# Changing a nanobody against SH2 domain containing 1A

The target is SH2 domain containing 1A.

Target sequence: MDTVPVYHGAITREAGEKLLLAAGTDGSYLLRDSESIPGVYCLCVLHQGYVYTYRVSQTETGSWSAETAPGVHRRLFRKVHNLISAFQKPNQGIVTPLQNPVVNHMKASYSPGRNEGYDLHLQPS

Starting nanobody, numbered sequentially along its chain: EVQLVESGGGLVQAGGSLRLFCAASGFTVSTYSMSWLRQAPGKRREWVALIYRNGDTFYADSVKDRFTISRDNAKNTVSLQMNSLKPEDTAIYFCARLPPGSVLPYDDDIEYWGQGTQVTVSS

Backbone model:
Amino acid sequence: MDTVPVYHGAITREAGEKLLLAAGTDGSYLLRDSESIPGVYCLCVLHQGYVYTYRVSQTETGSWSAETAPGVHRRLFRKVHNLISAFQKPNQGIVTPLQNPVVNHMKASYSPGRNEGYDLHLQPS
Amino acid sequence: EVQLVESGGGLVQAGGSLRLFCAASGFTVSTYSMSWLRQAPGKRREWVALIYRNGDTFYADSVKDRFTISRDNAKNTVSLQMNSLKPEDTAIYFCARLPPGSVLPYDDDIEYWGQGTQVTVSS
């Protein structure tokens, strides 16, 4: 997850919504931790002034899936970036295609020769 | 004050039809995602139908093609048309308002639902 540019970690739902509303463009999106369920993530998507939140988790076999609309068959992806790429297409079970990534600039330390993103093993899954 | 009041439940024979109504007050139904959930005796509450703010509708596999969720903005109501009813559809049916942005009616997220209306399907 720390290698995913749109992953914002343990920010609150409200903080994620503020970031998306500030971006303002339909199809703006980010990933964050679920506040309620450890090891679960939230794919948050801005559509027509509303933020829609889809739970994302890793299966026992290491594949990734999003809990889209009820009654839609759950798709499995090998990597999170495959999941993101699939949902950039229309009619994939979310309210609007992912179009504008809201990148997490706060994980990047501005120290030459150092990058806190290299400490990826701290994120439990 | 936000309130949801379900009505239209009753006893019906298998294969029959029934229409449930949910009267909303304190908010406009078209500005929220709304859901019908049900709880059978001894079982956990499960969602059966969902309508998003934008009008998109979704159904659990067990009721797909038999149930239809709709809303009437003039009456500020949500309804559930239930056709081809089966004994396993016997439950208390609840109308619920999802939190802003929520895409599934998770029990741990729902703030507002009504008292429920009993549906009993005899064989």

Every structure described here, and every gain or loss in binding, is a computational estimate rather than a measurement.

## Asn54 to Arg

Problem: Binder Asn54, in CDR2, has no consistent contact with the target. What happens when it becomes Arg?

Solution: Predicted affinity falls sharply, and the starting design remains the parent sequence. The variant cannot be placed reliably on the target, so contacts offer no explanation, though a long, charged side chain may fit poorly here.

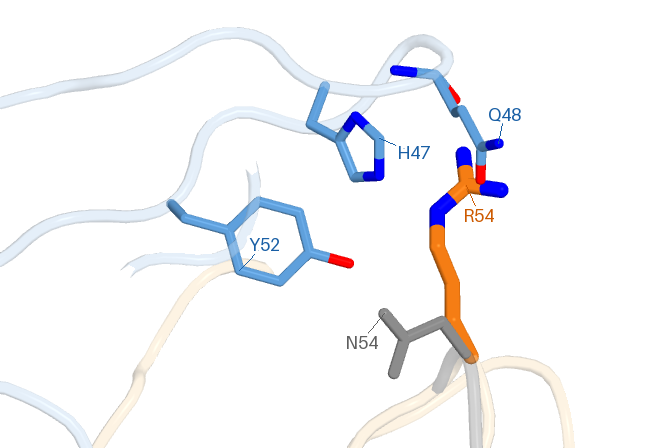
Asn54 to Arg is overlaid on the earlier pose, with the old side chain gray, the new one orange, and target His47, Gln48 and Tyr52 blue. Here and below, any dashes link polar atoms that lie close in one sampled model; the text goes by what most predictions agree on, which may be fewer bonds.

## Asp108 to Glu

Problem: In CDR3, binder Asp108 forms a salt bridge with target Arg55. How does Glu, one methylene longer, compare?

Solution: The change is predicted to boost binding and joins the parent sequence. Glu108 makes the same salt bridge, so the contacts alone do not explain the gain. Its extra reach may let the charges pair more comfortably.

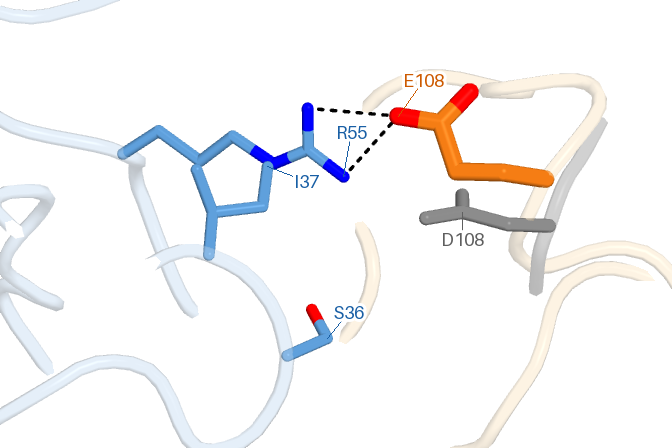
Asp108 to Glu is shown with target Ser36, Ile37 and Arg55.

## Asn54 to Arg, with Glu108

Problem: Binder Asn54 now grazes target His47, Gln48 and Tyr52. What does Arg do in this setting?

Solution: The modelled interaction gets much weaker, and Asn stays. No dependable pose emerges, but one possibility is that Arg crowds the residues that Asn only brushes.

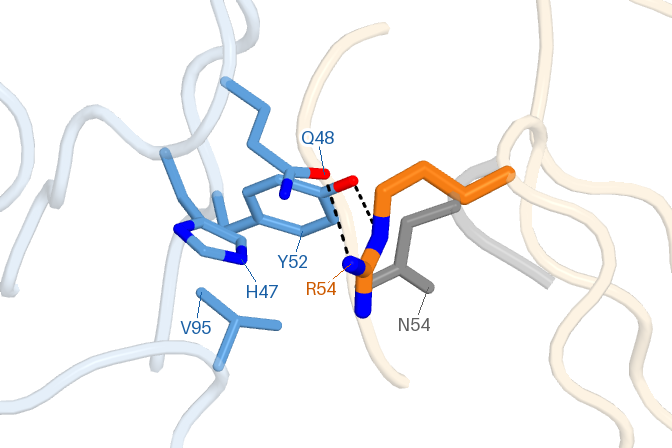
Asn54 to Arg appears beside target His47, Gln48, Tyr52 and Val95.

## Val103 to Phe

Problem: Binder Val103, in CDR3, rests against the target strand carrying Tyr52, Thr53 and Tyr54. What follows from changing it to Phe?

Solution: Phe is predicted to diminish binding greatly, so Val is kept. The variant's binding position is uncertain. Compact Val probably fits snugly against this strand, where a phenyl ring could push the loop away.

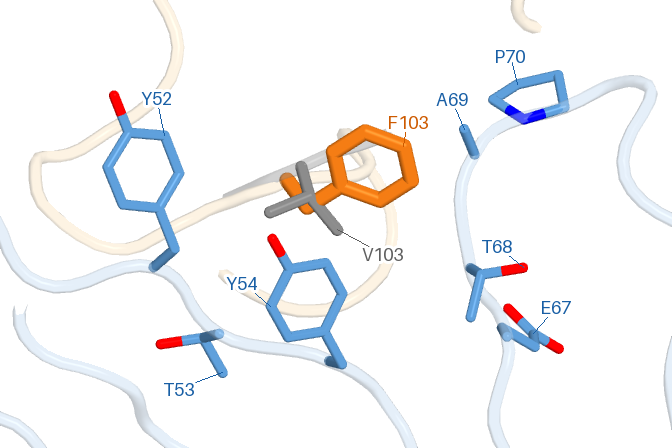
Val103 to Phe is drawn with target Tyr52 through Tyr54 and Glu67 through Pro70.

## Phe58 to Tyr

Problem: Binder Phe58, in CDR2, lies against Ala69 and Pro70 in a target loop. What is the effect of Tyr, which adds a hydroxyl?

Solution: Predicted affinity falls, and the parent sequence keeps Phe. Tyr58 touches the same residues, leaving the loss unexplained by contacts. Its hydroxyl may shed water near this nonpolar patch without finding a hydrogen bond in return.

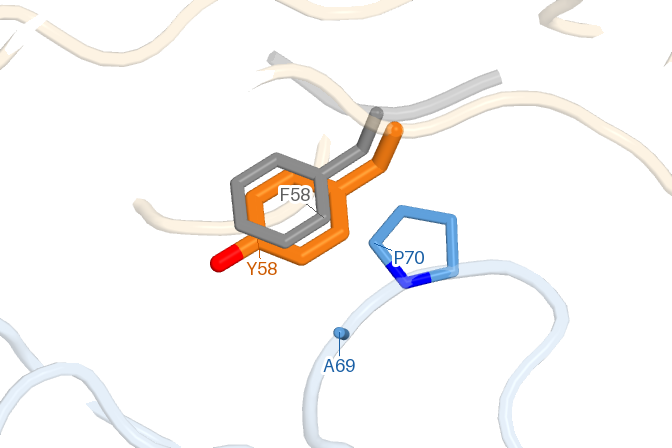
Phe58 to Tyr is shown with target Ala69 and Pro70.

## Tyr106 to Arg

Problem: Binder Tyr106, in CDR3, lies against target Arg55 and Glu67 and hydrogen bonds to the latter. How does Arg fare beside these opposite charges?

Solution: The modelled interaction gets stronger, and Arg106 is carried forward. It forms a salt bridge with Glu67, which probably outweighs repulsion from nearby Arg55. Elsewhere, binder Asn54 gains a backbone hydrogen bond to target Tyr52 and binder Glu108 loses its bridge to Arg55, so the cause may not be purely local.

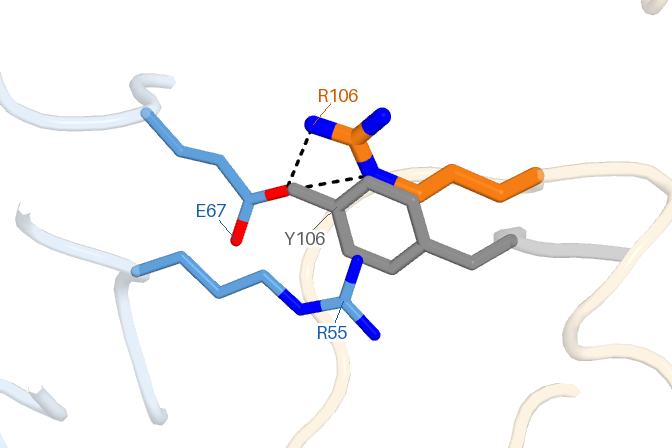
Tyr106 to Arg appears with target Arg55 and Glu67.

## Asn54 to Arg, with Arg106

Problem: Now that binder Asn54 makes a backbone hydrogen bond to target Tyr52, what does changing it to Arg do?

Solution: It is predicted to weaken binding severely and is not adopted. Again the complex has no reliable arrangement. Even a backbone bond can depend on the side chain, and Arg may disturb the loop geometry that permits it.

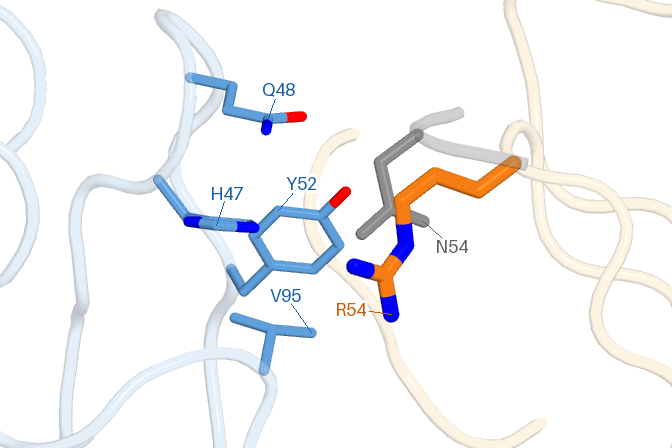
Asn54 to Arg is drawn with target His47, Gln48, Tyr52 and Val95.

## Tyr52 to Leu

Problem: The binder's Tyr52, in CDR2, contacts the target's own Tyr52. What happens with Leu at this binder position?

Solution: Predicted affinity drops, so Tyr remains. Leu52 only skims target Val95, while binder Leu104 gains contact with target Ala69 and binder Pro105 with target Pro70. These additions apparently cannot replace what the full tyrosine side chain supplies.

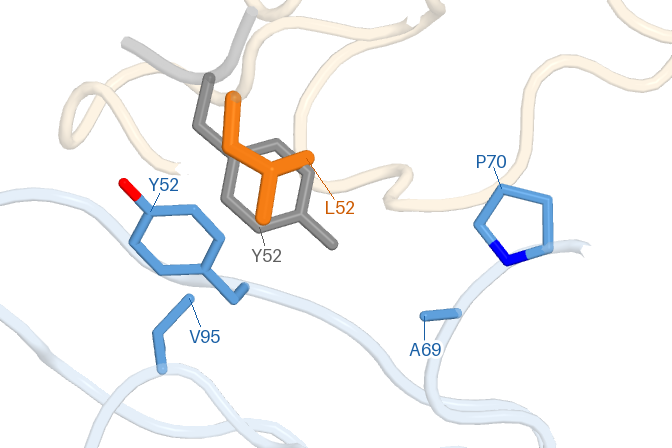
Binder Tyr52 to Leu is shown with target Tyr52, Ala69, Pro70 and Val95.

## Arg53 to Ile

Problem: Binder Arg53, in CDR2, leans on Tyr50 in a target strand. How does the shorter, uncharged Ile compare?

Solution: Ile is predicted to strengthen binding and enters the parent sequence. It still meets Tyr50, while binder Asn54 gains contact with target His47 and binder Gly101 loses a backbone hydrogen bond to Tyr50. The compact, beta-branched shape of Ile may suit the ring and help position neighboring Asn54.

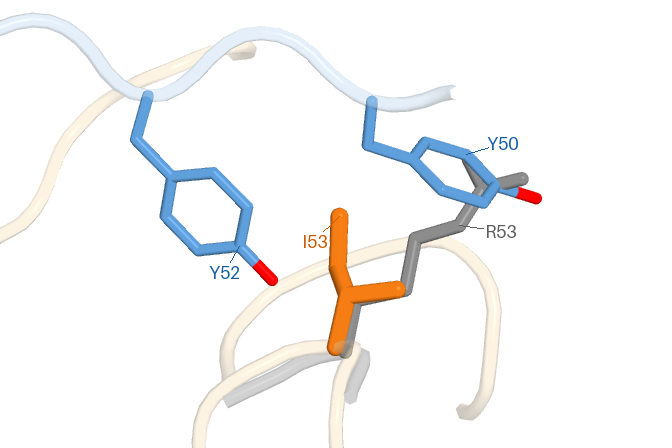
Arg53 to Ile appears beside target Tyr50 and Tyr52.

## Asn54 to Asp

Problem: Binder Asn54 now touches target His47 and keeps its backbone hydrogen bond to target Tyr52. What does the similarly sized Asp do?

Solution: The modelled interaction becomes far weaker, and Asn is retained. The variant has no trustworthy pose. Since size hardly changes, the likely cost is the negative charge or the loss of the amide's hydrogen bond donor.

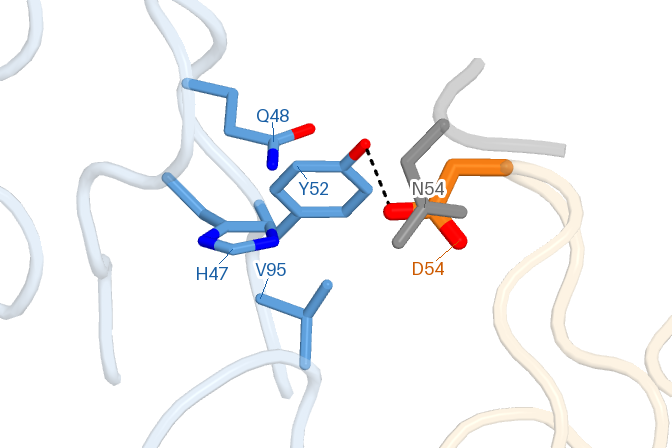
Asn54 to Asp is shown with target His47, Gln48, Tyr52 and Val95.

## Asn54 to Ile

Problem: What if binder Asn54, with the same links to target His47 and Tyr52, becomes nonpolar Ile?

Solution: Predicted affinity falls steeply, leaving the parent sequence as it is. Ile54 settles against target Tyr50 instead, and binder Glu108 regains its salt bridge with target Arg55. Neither seems to compensate for the contacts Asn provides.

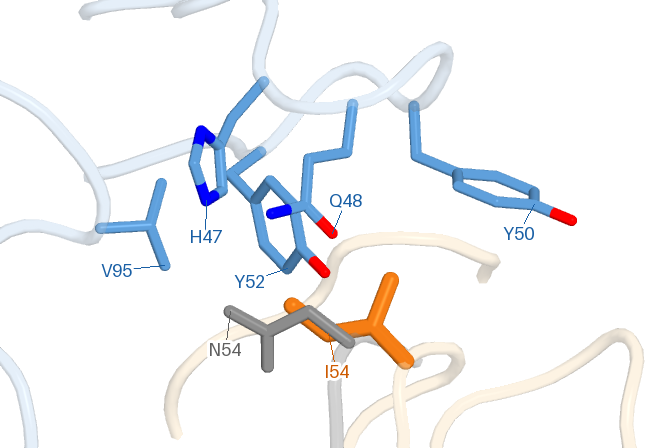
Asn54 to Ile is drawn with target His47, Gln48, Tyr50, Tyr52 and Val95.

## Asn54 to Arg, with Ile53

Problem: With Ile53 as its neighbor, binder Asn54 engages target His47 and Tyr52. How does Arg perform here?

Solution: The change is predicted to diminish binding greatly and is set aside. Arg54 lies against target Gln48 and hydrogen bonds to its backbone, in place of the earlier contacts. This suggests that the particular fit of Asn matters more than simply having a hydrogen bond.

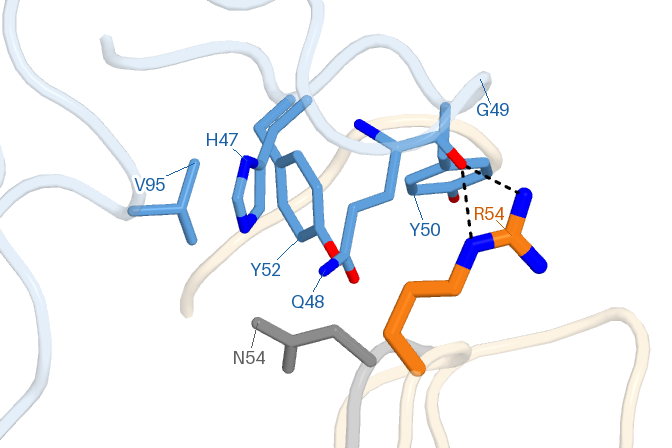
Asn54 to Arg appears with target His47 through Tyr50, Tyr52 and Val95.

## Arg106 to Trp

Problem: Binder Arg106 forms a salt bridge with target Glu67 but sits against positively charged target Arg55. What results from neutral, aromatic Trp?

Solution: A large fall in predicted affinity follows, so Arg stays. Trp106 touches Arg55 but loses the Glu67 bridge. Binder Asn54 also loses its hold on target His47 and Tyr52, although binder Glu108 pairs with Arg55 again. A polar link to Glu67, which both Tyr and Arg offer, appears important.

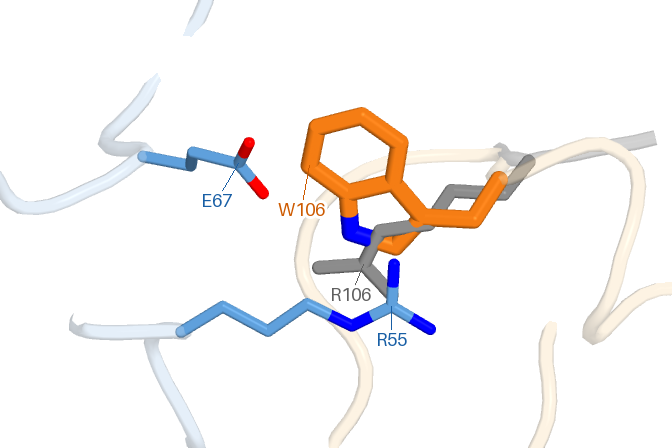
Arg106 to Trp is shown with target Arg55 and Glu67.

## Tyr52 to Phe

Problem: Binder Tyr52 still rests on target Tyr52. What happens when the binder residue becomes Phe, the same ring without a hydroxyl?

Solution: The modelled interaction weakens dramatically, and Tyr is kept. No reliable pose is found. The hydroxyl seems to matter, perhaps by supporting the binder's loops, but the parent sequence's contacts do not reveal its role.

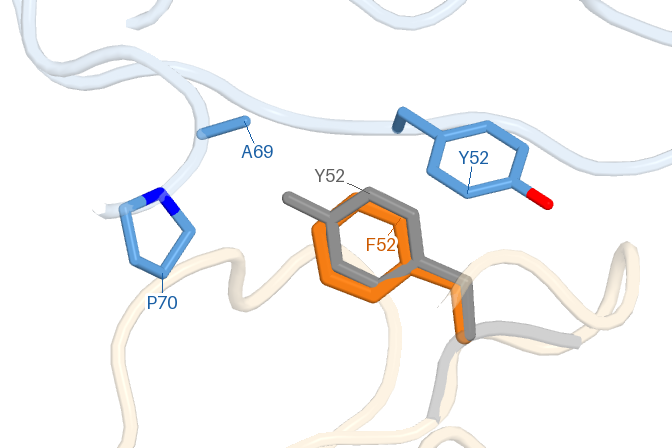
Binder Tyr52 to Phe is overlaid on the earlier pose, with target Tyr52, Ala69 and Pro70.

## Arg106 to Asp

Problem: Binder Arg106 pairs with target Glu67 while lying close to target Arg55. What does reversing its charge with Asp do?

Solution: Asp is predicted to weaken binding greatly and is discarded. The variant cannot be positioned with confidence. Although Asp might attract Arg55, it is short and would probably repel Glu67.

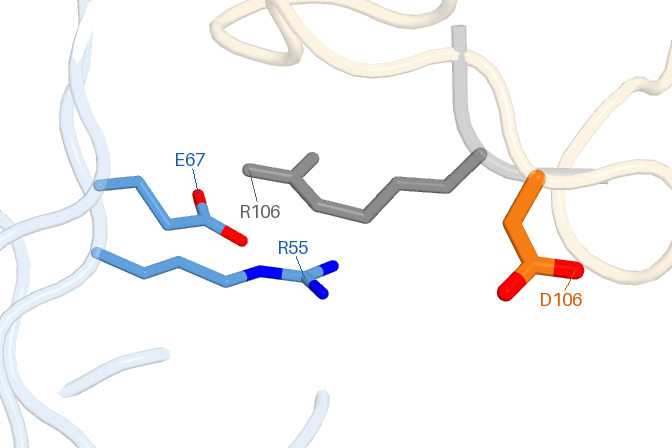
Arg106 to Asp is overlaid on the earlier pose, with target Arg55 and Glu67.

## Ile53 to Leu

Problem: Binder Ile53 sits against target Tyr50. How does its isomer Leu compare?

Solution: Predicted affinity falls a long way, so Ile remains. Leu53 touches target Tyr50 and Tyr52, but binder Asn54 loses contact with target His47. Moving the branch point may shift the loop, which suggests that shape matters beyond hydrophobicity.

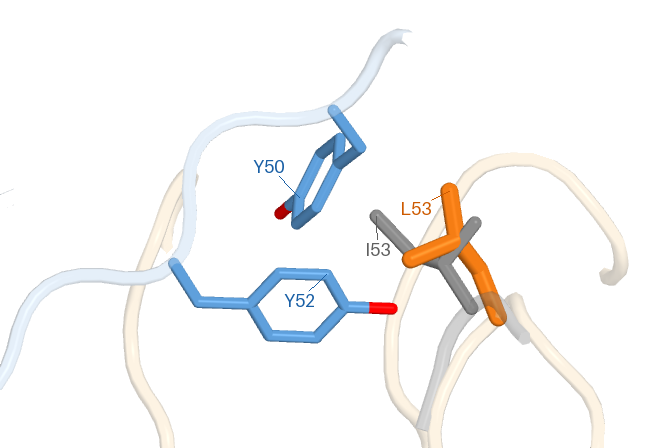
Ile53 to Leu is drawn with target Tyr50 and Tyr52.

## Thr31 to Met

Problem: Binder Thr31, in CDR1, makes only glancing contact with target Tyr50. What does the longer Met do?

Solution: The modelled interaction gets weaker, and Thr stays. Met31 likewise only grazes Tyr50, so the contacts do not account for the loss.

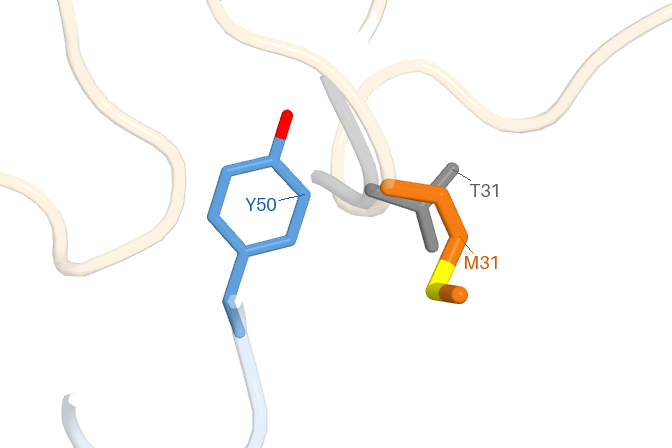
Thr31 to Met appears beside target Tyr50.

## Asp108 to Glu, Tyr106 to Arg and Arg53 to Ile together

The best design carries these three changes and is predicted to bind far more strongly than the starting nanobody, with a confidently modelled interface.

Final sequence: EVQLVESGGGLVQAGGSLRLFCAASGFTVSTYSMSWLRQAPGKRREWVALIYINGDTFYADSVKDRFTISRDNAKNTVSLQMNSLKPEDTAIYFCARLPPGSVLPRDEDIEYWGQGTQVTVSS

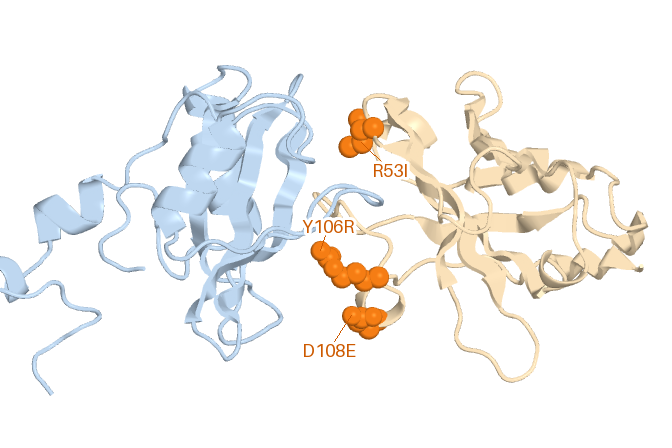
The whole final complex shows the target in pale blue, the binder in pale orange and the changed side chains, Ile53, Arg106 and Glu108, as orange spheres.

In binder CDR2, the predictions favor a closely matched trio: Tyr52, hydroxyl included, against target Tyr52; beta-branched Ile53 against target Tyr50; and small, neutral, polar Asn54 by target His47 and Tyr52. They also favor nonpolar Phe58 against target Ala69 and Pro70, with binder Trp47, Leu50 and Leu104 gathered around that proline.

In CDR3, they favor compact Val103 against target Tyr52 and Tyr54, and long, positive Arg106 reaching target Glu67. Glu is preferred to Asp at binder position 108, although its salt bridge is absent from the final model. Binder Pro100 touches target Arg13, Gly101 bonds backbone to backbone with target Thr53, and Asp109 pairs with target Arg55, but no variant tests these positions.

The predictions argue against Arg, Asp or Ile at binder position 54, Leu or Phe at 52, Leu at 53, Tyr at 58, Phe at 103, Trp or Asp at 106, and Met at 31. On this surface, even one hydroxyl or a shifted branch point can greatly alter predicted binding.